# Tuning a minibinder against a Nocardia urease beta subunit

The target is urease subunit beta from Nocardia, possibly just one domain of it. The site is a patch of exposed strands with loops at its edges, and the binder is a 74-residue miniprotein that meets it with helices 2 and 3.

Target sequence: MIPGEYRLSDEPLPGGDRGAHVSVVMVNTGDRPIQVGSHLHLPEANAALEFDRAATEGCHLDIPAGTSIRFEPGVSRTVACARFGGRR

Starting binder: GPSEEEIELFKRMMERLRQMRAGEEGLKEAFAEGLTELAKEIRERLSGREARRVIRELVRRSHREFRELLRERQ

Here is the predicted structure of the unmutated complex.
Amino acid sequence: MIPGEYRLSDEPLPGGDRGAHVSVVMVNTGDRPIQVGSHLHLPEANAALEFDRAATEGCHLDIPAGTSIRFEPGVSRTVACARFGGRR
Amino acid sequence: GPSEEEIELFKRMMERLRQMRAGEEGLKEAFAEGLTELAKEIRERLSGREARRVIRELVRRSHREFRELLRERQ
Repeated sequence: MIPGEYRLSDEPLPGGDRGAHVSVVMVNTGDRPIQVGSHLHLPEANAALEFDRAATEGCHLDIPAGTSIRFEPGVSRTVACARFGGRR
Repeated sequence: GPSEEEIELFKRMMERLRQMRAGEEGLKEAFAEGLTELAKEIRERLSGREARRVIRELVRRSHREFRELLRERQ
């Protein structure tokens, strides 16, 4: 975080567009738990995890590095996504 | 394919979402909750591979309709 400035992670834009951040609903349609790590390119996630994969092209989960989200069978969650290699 | 009863569960979920007065994030949370309940209802009626196939089909249809719902509200 740059001292004396707004928080860097998301500079406000008119109209609410955050640019690099999108949220999607993911559903574990399988019968086993699915773990999604912070670094996974989301379109490559386990096929039993159903979500709008096209919307996640070039993205990973927006969660702390080295962590993950666990989806129990039949569970759905809204998750935040961030682009790989976007503005740093 | 999904039975008429299973399709009715899906339609009821989507109609509820369509009538909600909520912002986009509120709708996404309600959608996630609705999909979890839909999967639970299907597993109470079907088992094994059949349940999984029906859940995947209805979840995919739900995502298509939900995207349209969000687009129409933008």

All structures and binding outcomes here are computed, and none is measured. Each design adds one mutation to the incumbent, the best design so far, and is compared with it.

## Design 1: R43Y

Binder Arg43, on helix 2, hydrogen-bonds to the backbone of target Gly30. With R43Y, predicted affinity goes down. The tyrosine rests against target Gly74 instead, which apparently does not make up for the missing hydrogen bond.

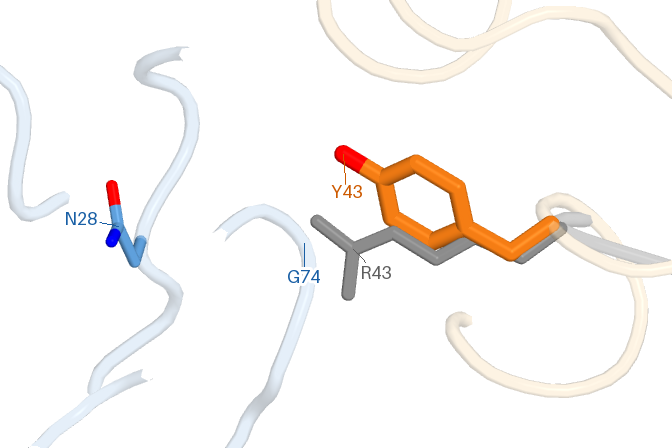
R43Y near target Asn28 and Gly74, with the old binder laid onto the new pose; close-ups show the old side chain gray, the new one orange and target residues blue. These views use one predicted model apiece and draw its polar contacts as dashes; only those that persist from model to model count as bonds in the text.

## Design 2: R43H

Histidine now replaces the same Gly30-bonding arginine. As a result, some predicted affinity is lost. No reliable pose emerges, so it is only a guess that histidine is too short to reach the loop.

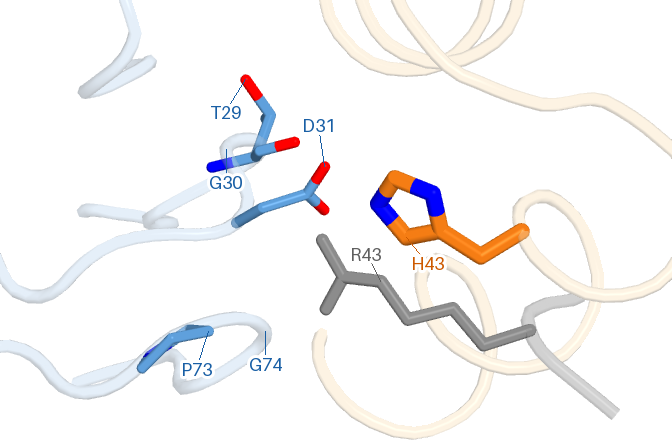
R43H with target Thr29, Gly30, Asp31, Pro73 and Gly74.

## Design 3: R56G

Binder Arg56, on helix 3, packs against target Thr29. For predicted binding, R56G is inferior to the incumbent. Glycine only grazes Thr29, and its flexibility may also destabilize the helix.

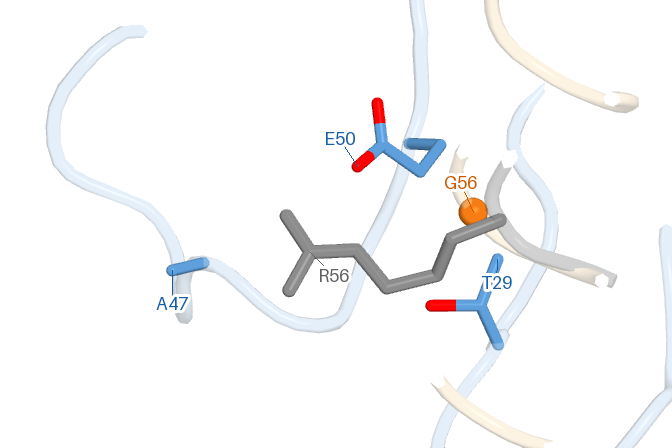
R56G with target Thr29, Ala47 and Glu50.

## Design 4: A32L

Binder Ala32, on helix 2, lies against target Ser76 and Arg77. A32L makes predicted binding far weaker. The pose is uncertain, but a plausible reading is that the helix sits too close to the strand to admit leucine.

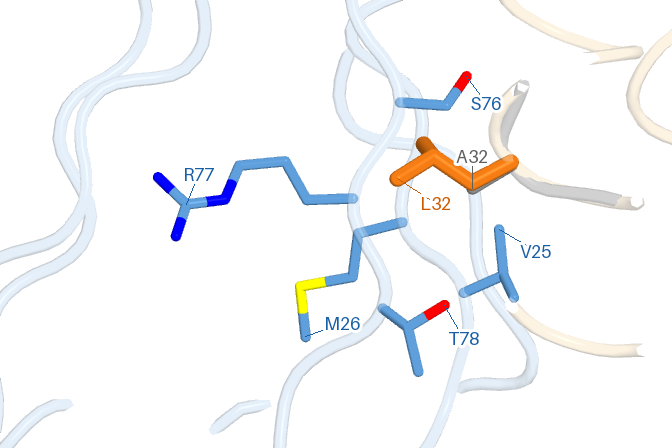
A32L laid onto the earlier design's pose, with target Val25, Met26, Ser76, Arg77 and Thr78.

## Design 5: R67K

Binder Arg67, on helix 3, forms a salt bridge with target Asp52. Predicted affinity goes up with R67K, and this design becomes the incumbent. Lysine keeps the salt bridge and also packs against Asp52, so the slimmer cation may simply fit better.

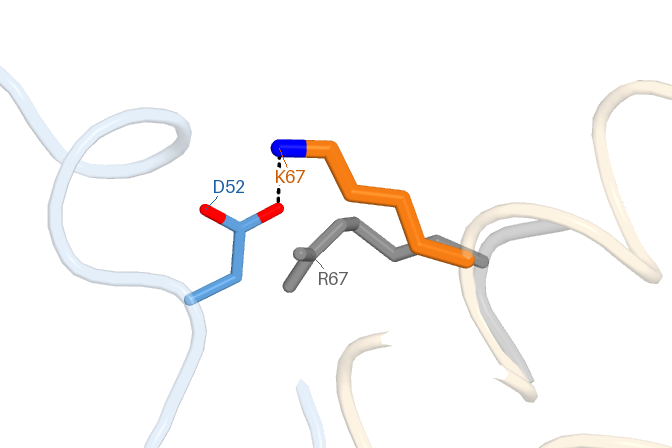
R67K with target Asp52.

## Design 6: K28S

Binder Lys28, on helix 2, hydrogen-bonds to the side chain and backbone of target Ser23, packs on Ser23, Val25 and Thr78, and has a backbone hydrogen bond to Thr78. K28S costs predicted affinity.

Serine retains only that backbone bond to Thr78, probably because it lacks lysine's reach. Elsewhere, binder Thr36 and Arg43 gain hydrogen bonds to target Ser76 and Thr29, while binder Arg52 stops packing on target Asp31.

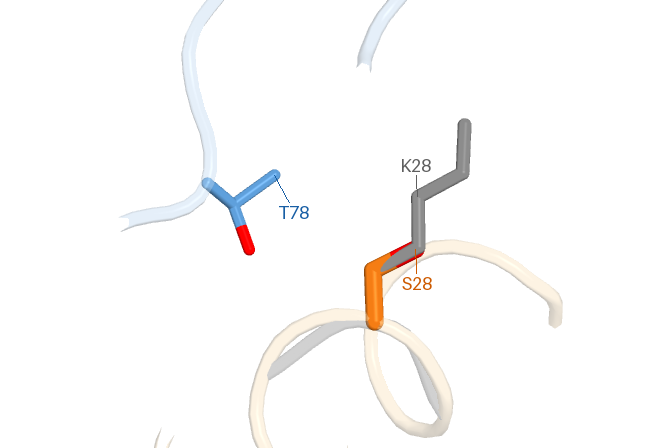
K28S with target Thr78, the old binder laid onto the new pose.

## Design 7: E25K

Binder Glu25, on helix 2, hydrogen-bonds to target Ser23. E25K leaves the binder far behind the incumbent in predicted binding. The lysine finds no stable partner, and binder Ala39 loses touch with target Gly74. Serine's hydroxyl likely favors an acceptor here, a role lysine cannot fill.

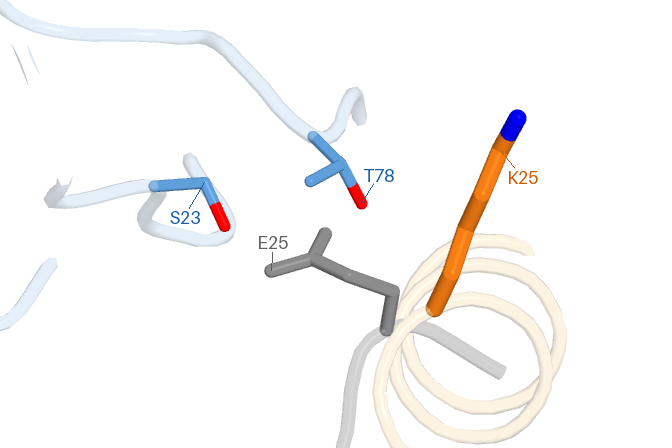
E25K with target Ser23 and Thr78.

## Design 8: A39S

Binder Ala39, on helix 2, packs on target Gly74. A39S makes no real difference to predicted binding, and the incumbent stays. Serine just brushes target Val27 and Gly74, while binder Thr36 gains a backbone hydrogen bond to target Ser76. Another small residue seems tolerable here.

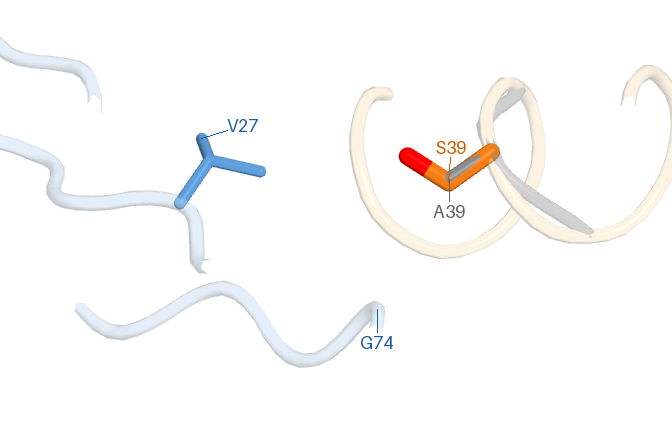
A39S with target Val27 and Gly74, the old binder laid onto the new pose.

## Design 9: L35F

Binder Leu35, on helix 2, makes a hydrophobic contact with target Val27. Predicted affinity drops sharply with L35F. There is no trustworthy pose to inspect, though the rigid ring may be too bulky for the space.

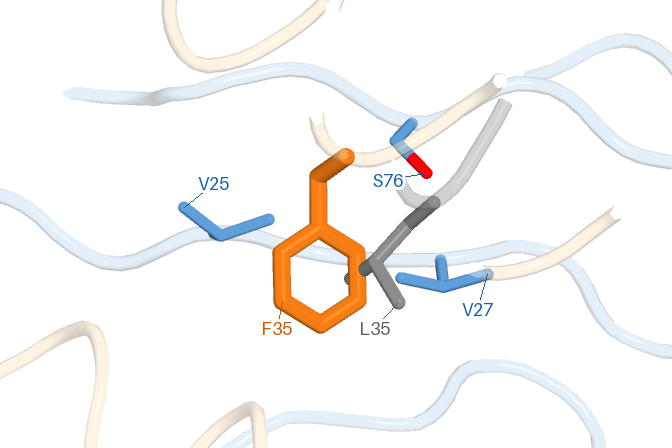
L35F with target Val25, Val27 and Ser76.

## Design 10: R43E

This mutation puts an acid in place of binder Arg43, the donor to target Gly30's backbone. Much predicted affinity is lost as a result. Glutamate holds no lasting contact: it cannot donate that hydrogen bond, and nearby target Asp31 may repel it. Together with tyrosine and histidine, it suggests this loop prefers a long, positive donor.

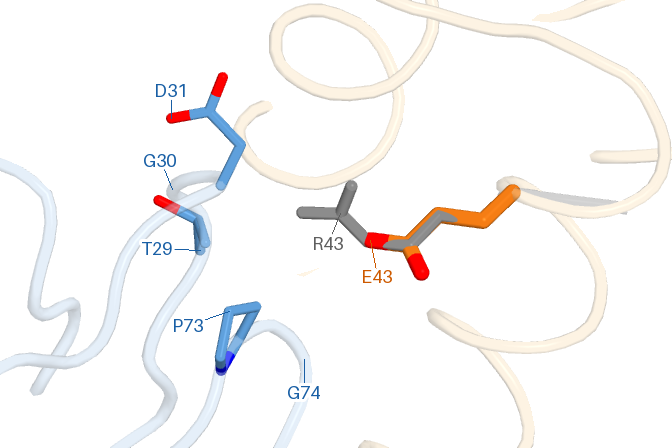
R43E with target Thr29, Gly30, Asp31, Pro73 and Gly74.

## Design 11: V59L

Binder Val59, on helix 3, nestles among target Val27, Thr29 and Glu50. In modelled binding, V59L is far inferior to the incumbent.

Leucine reaches only Val27. Binder Lys28, Ala39 and Arg52 also lose their packing on target Val25, Gly74 and Gly30, respectively. The larger side chain probably nudges both helices out of place.

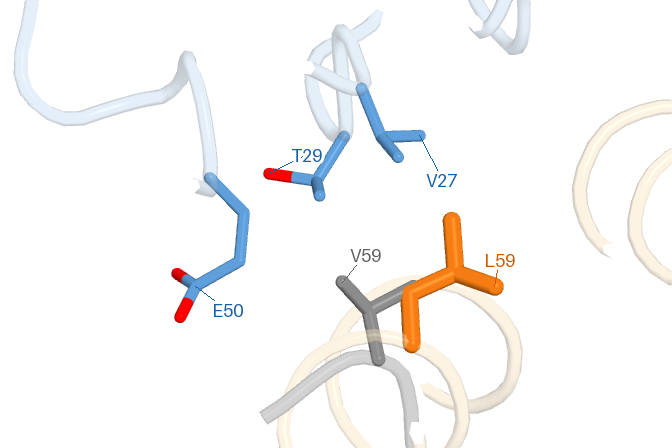
V59L with target Val27, Thr29 and Glu50.

## Design 12: V59I

Isoleucine keeps the beta branch of binder Val59 and adds a carbon at its contact with target Val27, Thr29 and Glu50. V59I makes predicted binding far weaker.

Those local contacts survive, and binder Ala32 gains a backbone hydrogen bond to target Ser76. However, binder Ala32, Ala39 and Arg52 stop packing on target Arg77, Gly74 and Gly30, respectively. As with leucine, extra volume seems to disturb the wider fit.

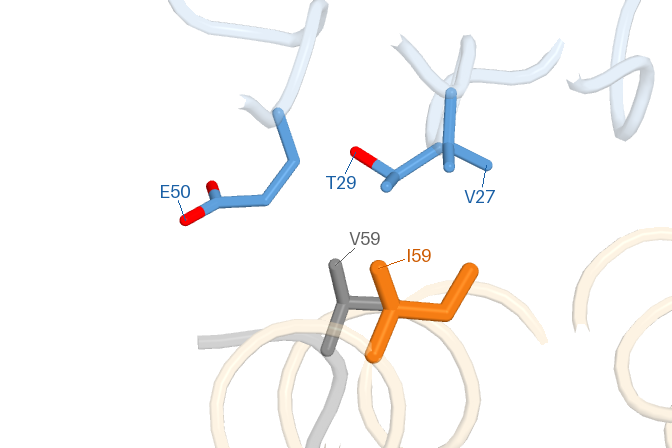
V59I with target Val27, Thr29 and Glu50.

## Design 13: A32E

Glutamate replaces binder Ala32 against target Ser76 and Arg77. Predicted affinity falls steeply.

Locally it looks attractive: the packing remains, with new hydrogen bonds to the side chain and backbone of target Thr78. Binder Arg56 also bonds to target Ala47's backbone. But binder Lys28 loses its backbone bond to Thr78, and binder Ala39 leaves target Gly74. Given the leucine result, size is the likely problem.

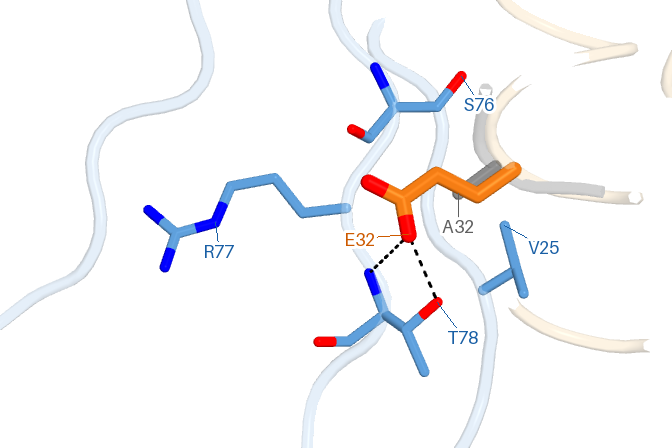
A32E with target Val25, Ser76, Arg77 and Thr78.

## Design 14: H63F

Binder His63, on helix 3, hydrogen-bonds to the backbone of target Val25 and packs on Phe51. With H63F, predicted affinity is gained, and the new incumbent carries it alongside R67K.

Phenylalanine gives up the hydrogen bond but packs on target Val25, Val27, Glu50 and Phe51. Covering this largely nonpolar patch is presumably worth more than the polar contact.

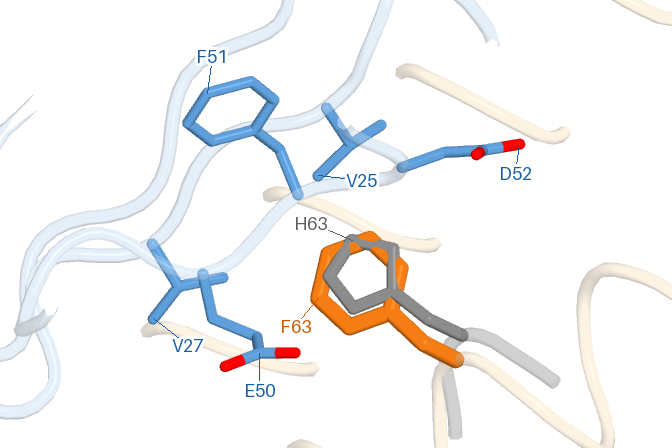
H63F with target Val25, Val27, Glu50, Phe51 and Asp52.

## Design 15: R52F

Binder Arg52, on helix 3, packs on target Gly30 and Asp31 and forms a salt bridge with the latter. R52F puts the binder below the incumbent in predicted binding. The ring lies on target Thr29 and Gly30, but the salt bridge is gone, so this acidic loop seems to prefer charge to grease.

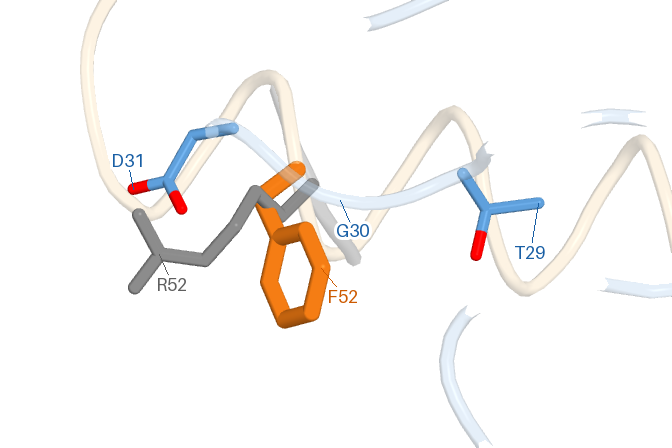
R52F with target Thr29, Gly30 and Asp31.

## Design 16: V59I with Phe63 present

Binder Val59 still touches target Val27, Thr29 and Glu50, now a helical turn from binder Phe63. V59I makes predicted binding weaker, though less drastically than before. Isoleucine keeps the same partners, so the contacts do not explain the drop; a tight space remains the likely reading.

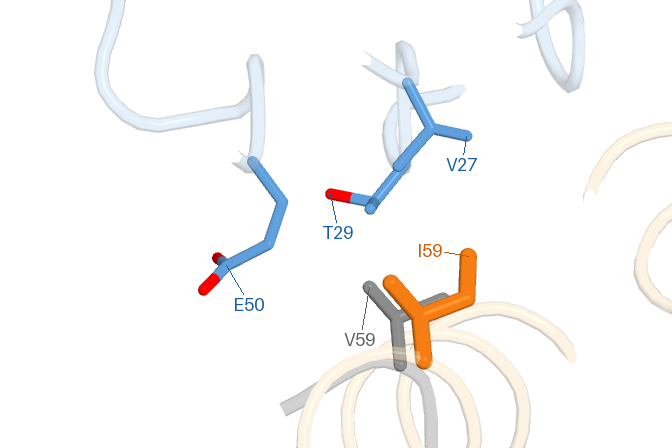
V59I with target Val27, Thr29 and Glu50.

## The resulting binder

The overall best is design 14, carrying R67K and H63F. It is predicted to bind far better than the start, with a confidently modelled interface.

Final binder: GPSEEEIELFKRMMERLRQMRAGEEGLKEAFAEGLTELAKEIRERLSGREARRVIRELVRRSFREFKELLRERQ

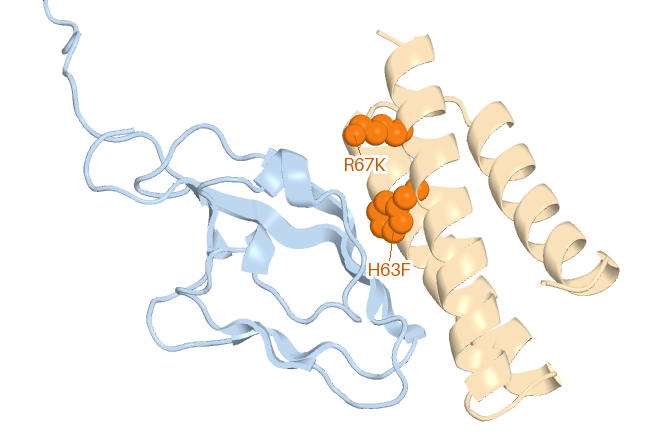
The whole final complex, with the target pale blue, the binder pale orange and the mutated side chains Phe63 and Lys67 as orange spheres.

## What this target wants

The predictions favor a closely fitted nonpolar center over target Val25, Val27, Thr29 and Phe51. On the binder, that means phenylalanine at 63, valine at 59 and leucine at 35, supported by the untested Phe31 and Ile55. Binder positions 32 and 39 are best kept small, with alanine at 32 and alanine or serine at 39.

Around the rim, they favor long polar side chains. Binder Glu25 and Lys28 engage target Ser23, Arg43 reaches the Gly30 backbone, and Arg52 and Lys67 pair with target Asp31 and Asp52. Binder Arg60, also untested, pairs with target Glu50.

The mutations they disfavor are added bulk at binder positions 32, 35 and 59, charge reversal at 25 or 43, rings at 43 or 52, and trimming 28 to serine or 56 to glycine. New local contacts can accompany weaker predicted binding, so check how both helices sit after each mutation.